Engineer: A lone tryptophan, exposed on a strand, marks the binding site on our target, a HicB family antitoxin from a type II toxin-antitoxin system of Cytophagales.

The target sequence is: MKLTATIQKSEDGWFVGQIKELPAVIEQGKSVEELKKNLSEALEFYLETQRLLFDKTHQNQFFLKEEEFAFA

The starting antibody Fv is: VH: EVQLVESGGGLVQPGGSLRLSCAASGFTISRYTMHWVRQAPGKGLEWVAYINPSNGRISYADSVKGRFTISADTSKNTAYLQMNSLRAEDTAVYYCARAELFLQFAMDYWGQGTLVTVSS VL: DIQMTQSPSSLSASVGDRVTITCRASQSINNYLAWYQQKPGKAPKLLIYSASLLQSGVPSRFSGSRSGTDFTLTISSLQPEDFATYYCQQYNISTNRYTFGQGTKVEIK

Computed backbone of the complex, before any changes:
Amino acid sequence: MKLTATIQKSEDGWFVGQIKELPAVIEQGKSVEELKKNLSEALEFYLETQRLLFDKTHQNQFFLKEEEFAFA
Amino acid sequence: EVQLVESGGGLVQPGGSLRLSCAASGFTISRYTMHWVRQAPGKGLEWVAYINPSNGRISYADSVKGRFTISADTSKNTAYLQMNSLRAEDTAVYYCARAELFLQFAMDYWGQGTLVTVSS
Amino acid sequence: DIQMTQSPSSLSASVGDRVTITCRASQSINNYLAWYQQKPGKAPKLLIYSASLLQSGVPSRFSGSRSGTDFTLTISSLQPEDFATYYCQQYNISTNRYTFGQGTKVEIK
């Protein structure tokens, strides 16, 4: 699976990127390469934040199991 | 609990200088962008300055560029606004605000402000 | 820089009325537009971000929308506690600068 980033350049030379599929994930960088690294890190943090929020809001619910789900 | 506390406001003569502080608690400023926004008596909001403490990116409104300097000290969890060459039109309540991650440049917490009066 | 023109400058309305406030951008902008409420003597409070997303803890009678360069804040049924001044705020990626509209004062009859 691939995600799509929009990338824009500011007048001060910085790049700003946003993940189309997850619009809350926005980052900036001094180069496109740095921006991509920062977007990847922000995406990981976003997913971790979402997992923690789920756990907080579902503490009283029984689940059979948890499994990692790899998306190809 | 998230708090932002501004300090350092006061009365100053035109041409003078003043340094504002914004002490943050309940969150780490290195994970956010920090802003100064001012409001002249009876007027609307005017954005002044931005800093991203994690990477040092900074921008200013044209009205203050060259006179004001925003900075942050992450070890003290504090943002600052150094104001030089003050003018009467700089008279305002100065708010500190943060932009939370994932809110797409919106400012989710604001301090209560500190008053700067520039008068002879 | 991009200008944000709010209309109206002020309005009076009755409890229960549908209230609409518009911000018009001088140029096409991204959806990085927020709406704030400010009561006298208080700091602004975030209501809407990304043009249409409701901030946590904000009543569902508040909503935001966009049509072209026009951004709209709607209060579906005005309440007495909604007496305030409302501001839009945009972010300009090109300049890394922020701009507020001039504000709309809402008075309750």

Analyst: All structures and effects on binding here come from prediction, not laboratory measurement. HC and LC mark the binder's heavy and light chains, each numbered sequentially; residues without a chain label are the target's. Each variant is built on and compared with the best design so far, and only improvements carry forward.

Engineer: Are HC N55Y, HC Q104F and LC S94K bad news for binding?

Analyst: No, they are predicted to be good news, and all carry forward. HC N55 touches only W14, whereas tyrosine also reaches E27, Q28 and N38, hydrogen bonding to E27. HC F104 gives up a hydrogen bond to Q18 but adds nonpolar P23 and A24 to its I26 contact. LC K94 keeps the backbone bond to E11. The rings probably help by burying more surface, though neither is isolated.

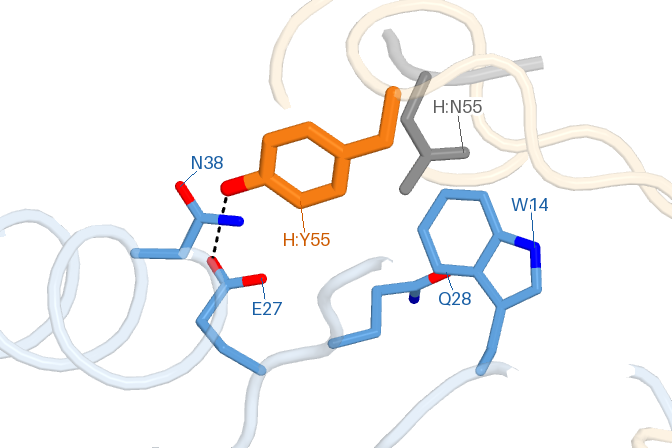
HC N55Y, old side chain gray and new orange, with target W14, E27, Q28 and N38 in blue. Only one of the repeated predictions is pictured each time, with dashes for its possible hydrogen bonds; a bond that most other predictions lack is treated as absent in the text.

Engineer: Do HC Y50H, HC L101I and LC K94R make the binder less effective?

Analyst: No, it is modelled as about equally effective, so they are dropped. HC H50 loses the hydrogen bond to Q28, while HC R57 gains one. HC I101 exchanges F45 packing for glancing contacts, and LC R94 adds a salt bridge to E11. Gains and losses may cancel.

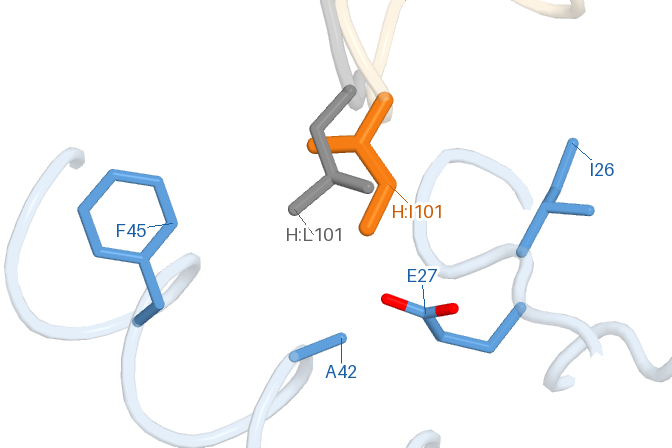
HC L101I with target I26, E27, A42 and F45.

Engineer: Do HC F102Y and LC T95Y make it stickier?

Analyst: No, far less sticky in the prediction. HC F102 nestles against A24, F45 and Y46, while LC T95 only grazes E11. The variant has no reliable placement. A hydroxyl may suit that greasy patch poorly, but the added LC bulk could also be responsible.

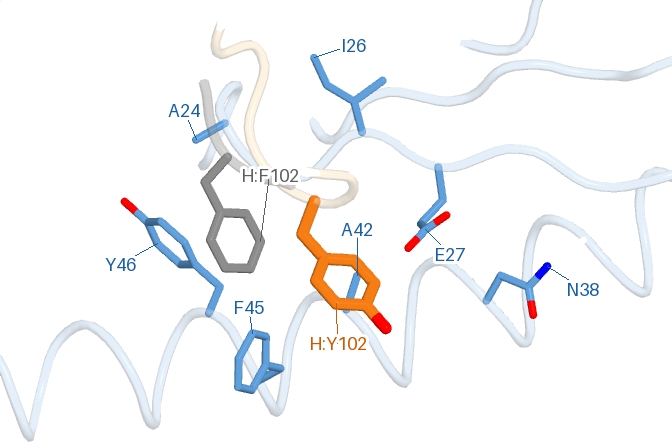
HC F102Y, overlaid on the earlier pose, with target A24, F45 and Y46.

Engineer: What's the verdict on HC R57S with HC F102S?

Analyst: Unfavorable: much weaker predicted binding. HC R57 hydrogen bonds to S10, pairs with acidic D12 and lies against W14. Serine is probably too short to replace either that arginine or the phenylalanine, though the new contacts are uncertain.

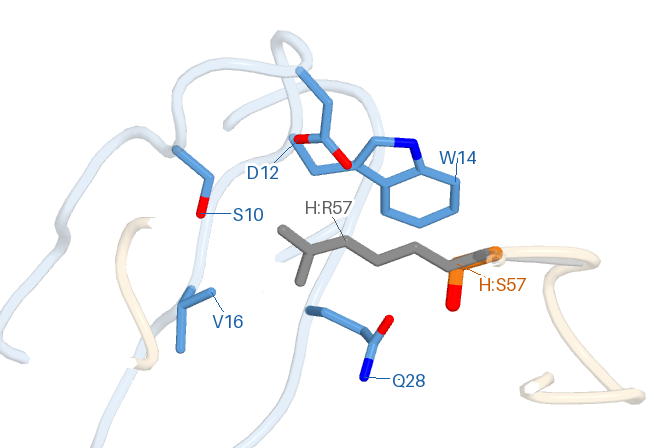
HC R57S, overlaid on the earlier pose, with target S10, D12 and W14.

Engineer: Is HC A99E with LC N92D bad news?

Analyst: No, good news for computed binding, and both stay. Neither position holds a steady target contact before or after. Elsewhere, HC R57 replaces HC Y50 as Q28's hydrogen bond partner, and LC N96 gains a bond to D12. The effect may be indirect; the contacts don't clearly explain it.

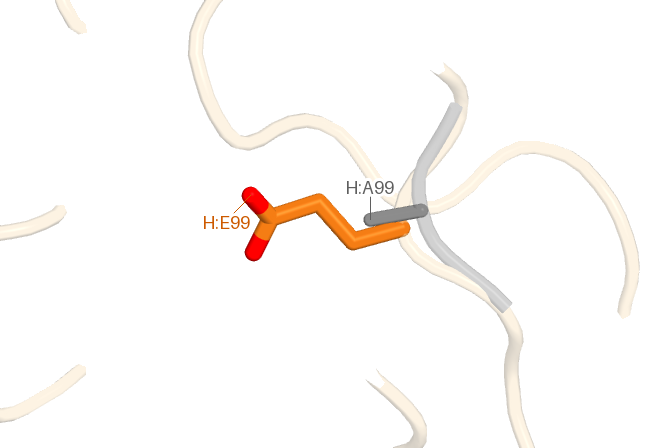
HC A99E, with no target residue close enough to draw.

Engineer: Do HC R57L and HC F105N render it less effective?

Analyst: Yes, far less, the prediction says, and the docking becomes uncertain. Leucine cannot supply arginine's salt bridge or hydrogen bonds, and polar asparagine is a poor substitute for a ring against I26. Either loss could matter.

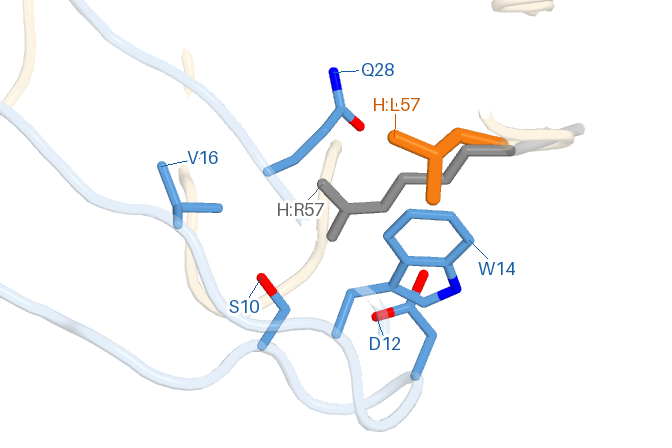
HC R57L, overlaid on the earlier pose, with target S10, D12, W14 and Q28.

Engineer: Is it stickier with HC R57Y, HC F102Q and LC Y32S?

Analyst: No, it is expected to be much less sticky, with no trustworthy arrangement. LC Y32 normally hydrogen bonds to Q18 and rests on Q18 and I26. The variant removes that ring, the charge facing D12 and the ring beside F45 together, so blame can't be assigned.

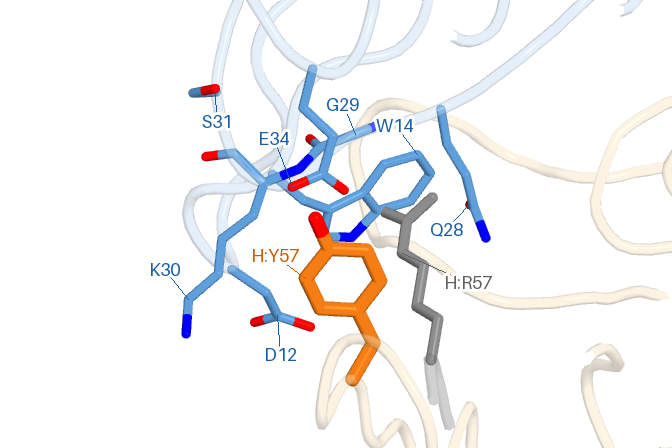
HC R57Y with target D12, W14 and Q28.

Engineer: What's the verdict on HC R31T, HC Y55K and LC K94N?

Analyst: Unfavorable: far weaker modelled binding, without a dependable pose. Beforehand, HC R31 merely brushes F45, and LC K94 holds E11 partly through its backbone. Losing the broad contact of HC Y55 is therefore a plausible but unproven cause.

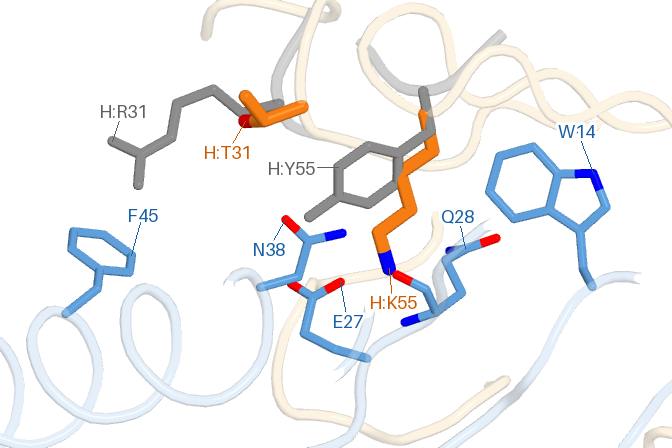
HC Y55K and HC R31T, overlaid on the earlier pose, with target W14, E27 and F45.

Engineer: Are HC R31P, LC Y32P and LC I93L bad news?

Analyst: Yes, very bad news for predicted binding. HC P31 makes no steady contact, LC P32 keeps I26 but loses Q18, and LC L93 keeps S10 and V16 but loses Q8. The binder shifts: HC F102 gains A42, but HC Y55 stops packing against E27 and N38, and HC L101 leaves F45. The prolines may distort their loops.

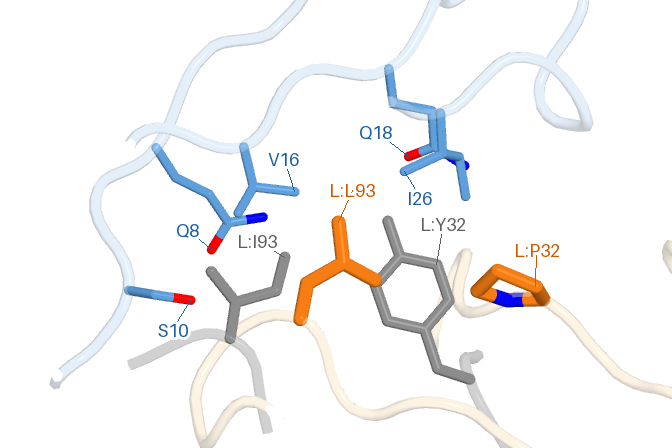
LC I93L and LC Y32P with target Q8, S10, V16, Q18 and I26.

Engineer: Do HC Y55T and LC Y32W make it less effective?

Analyst: Yes, it is computed to bind less well. Threonine retains only W14, and tryptophan keeps I26 but loses Q18. The bond from LC N96 to D12 also goes. Tyrosine's combination of ring and hydroxyl seems to suit both partly polar sites.

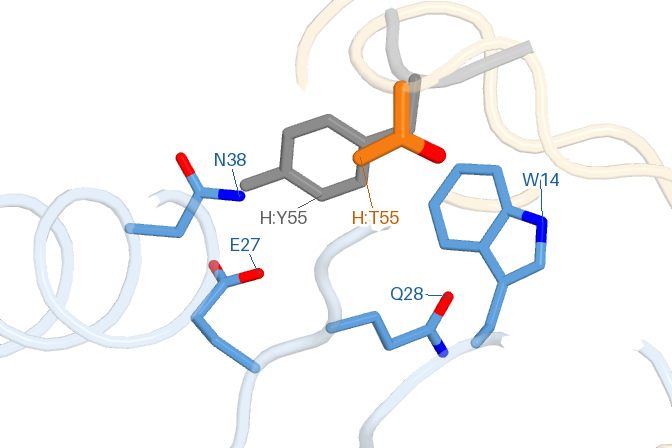
HC Y55T with target W14, E27, Q28 and N38.

Engineer: Do HC F104V and HC F105Y make it stickier?

Analyst: No, far less sticky, as modelled. Both positions still touch I26, but the shorter valine misses P23 and A24, and LC Y32 loses I26. Reduced nonpolar coverage may explain this, though the added hydroxyl could contribute.

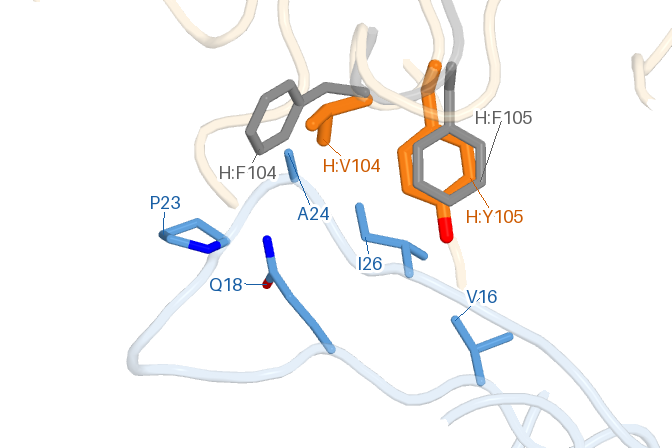
HC F104V and HC F105Y with target P23, A24 and I26.

Engineer: What's the verdict on HC Y55T with HC F102E?

Analyst: Unfavorable: much weaker expected binding, and no credible placement. HC Y55T appears earlier in a milder loss, which casts suspicion on glutamate. Burying its charge among A24, F45 and Y46 would probably be costly.

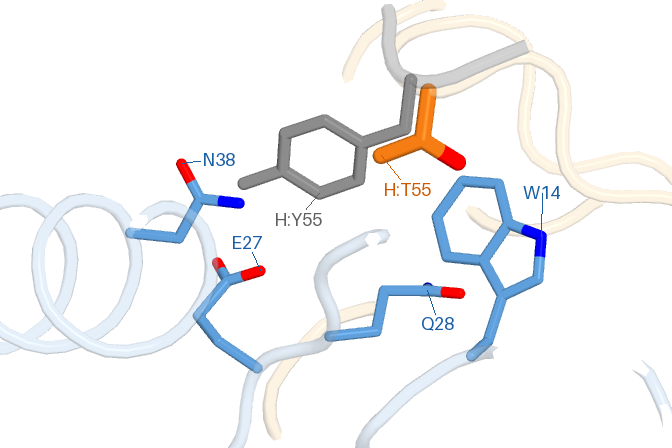
HC Y55T beside target W14, E27, Q28 and N38.

Engineer: Is HC Y55Q with HC R57Y bad news?

Analyst: Yes, predicted binding falls sharply, and the new contacts are unresolved. Both original residues lie against W14 while bonding to polar neighbors. A ring at HC 57 apparently cannot make up for losing both the HC 55 ring and the salt bridge to D12.

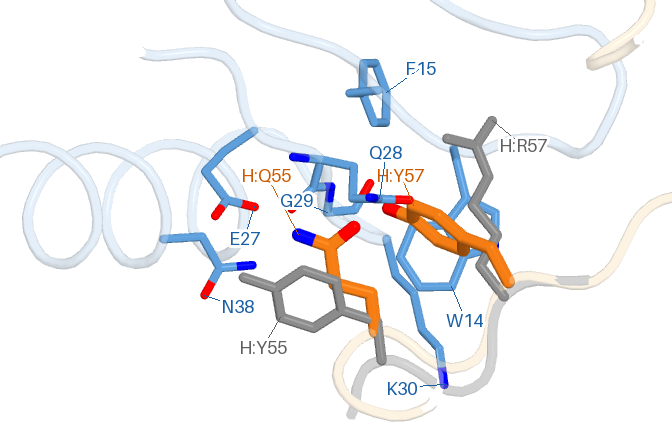
HC Y55Q and HC R57Y, overlaid on the earlier pose, with target W14, E27 and Q28.

Engineer: Do HC L101K and HC D108L render it less effective?

Analyst: No, more effective in the prediction, so both are kept. Lysine lies against F45 as leucine does, presumably through its hydrocarbon stem. HC 108 has no steady target contact either way. Both mutations make the binder more positive, which might suit this acidic target, but the contacts don't explain the gain.

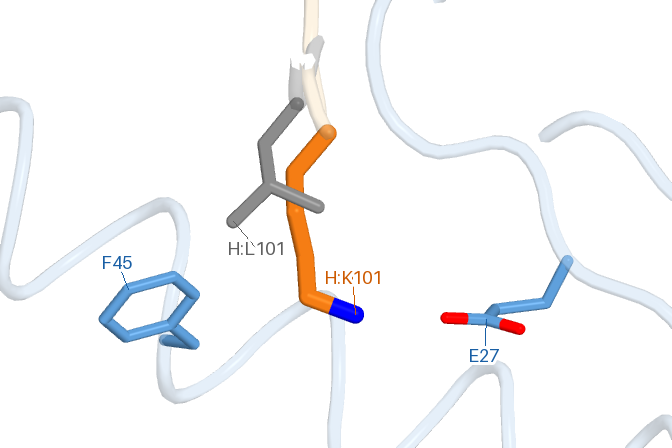
HC L101K with target E27 and F45.

Engineer: Is it stickier with HC Y55D, HC F105T and LC Y32R?

Analyst: No, it is computed to be far less sticky. HC D55 touches W14 and hydrogen bonds to Q28, but loses E27 and N38. HC T105 and LC R32 make no lasting contact, HC F104 leaves I26, and LC N96 loses its D12 bond. Uncovering I26 probably contributes.

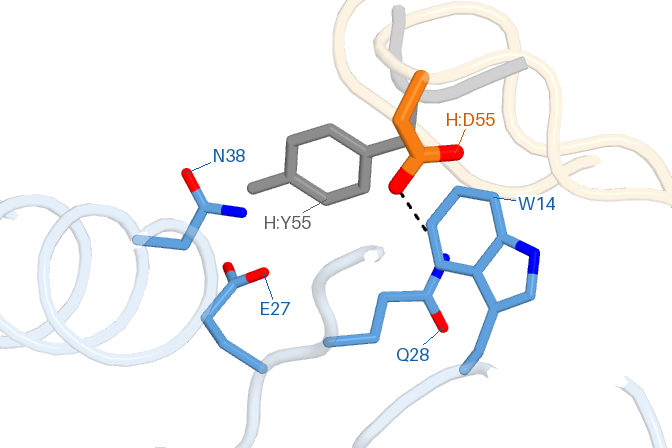
HC Y55D with target W14, E27, Q28 and N38.

Engineer: What's the verdict on HC F104P with LC N30R?

Analyst: Unfavorable: weaker predicted binding. LC N30 only skims Q8, whereas arginine hydrogen bonds to T6, Q8 and Q18. Proline keeps I26 but loses P23 and A24. The new polar bonds apparently don't compensate for replacing the aromatic ring.

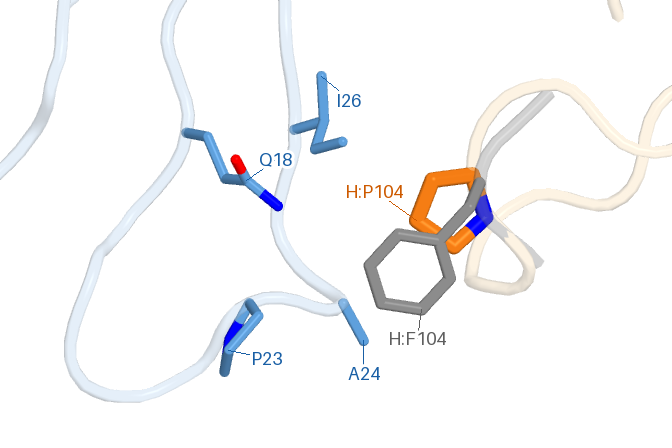
HC F104P with target Q18, P23, A24 and I26.

Engineer: Which design comes out best?

Analyst: The one with HC N55Y, HC A99E, HC L101K, HC Q104F, HC D108L, LC N92D and LC S94K. It is predicted to bind far better than the start, with a confidently modelled interface.

Its sequence is: VH: EVQLVESGGGLVQPGGSLRLSCAASGFTISRYTMHWVRQAPGKGLEWVAYINPSYGRISYADSVKGRFTISADTSKNTAYLQMNSLRAEDTAVYYCAREEKFLFFAMLYWGQGTLVTVSS VL: DIQMTQSPSSLSASVGDRVTITCRASQSINNYLAWYQQKPGKAPKLLIYSASLLQSGVPSRFSGSRSGTDFTLTISSLQPEDFATYYCQQYDIKTNRYTFGQGTKVEIK

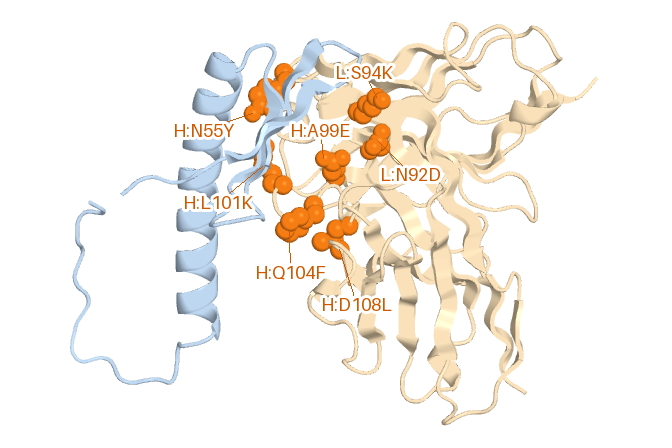
The final complex, target pale blue and binder pale orange, with side chains that differ from the start as orange spheres.

Engineer: What does this target want from a binder?

Analyst: The predictions favor tyrosine at HC 55 and arginine at HC 57, both against W14 and bonding to the polar residues nearby. They favor phenylalanines at HC 102, 104 and 105 over the nonpolar surface of P23, A24, I26, F45 and Y46, with HC K101 alongside F45 and LC Y32 bridging Q18 and I26. LC I93 and LC K94 supply backbone bonds to S10 and E11, and LC N96 bonds to D12.

They disfavor replacing those rings with small, charged or more polar side chains or proline, and they disfavor removing HC R57. Because the mutations always come in groups, each single-position preference remains an inference.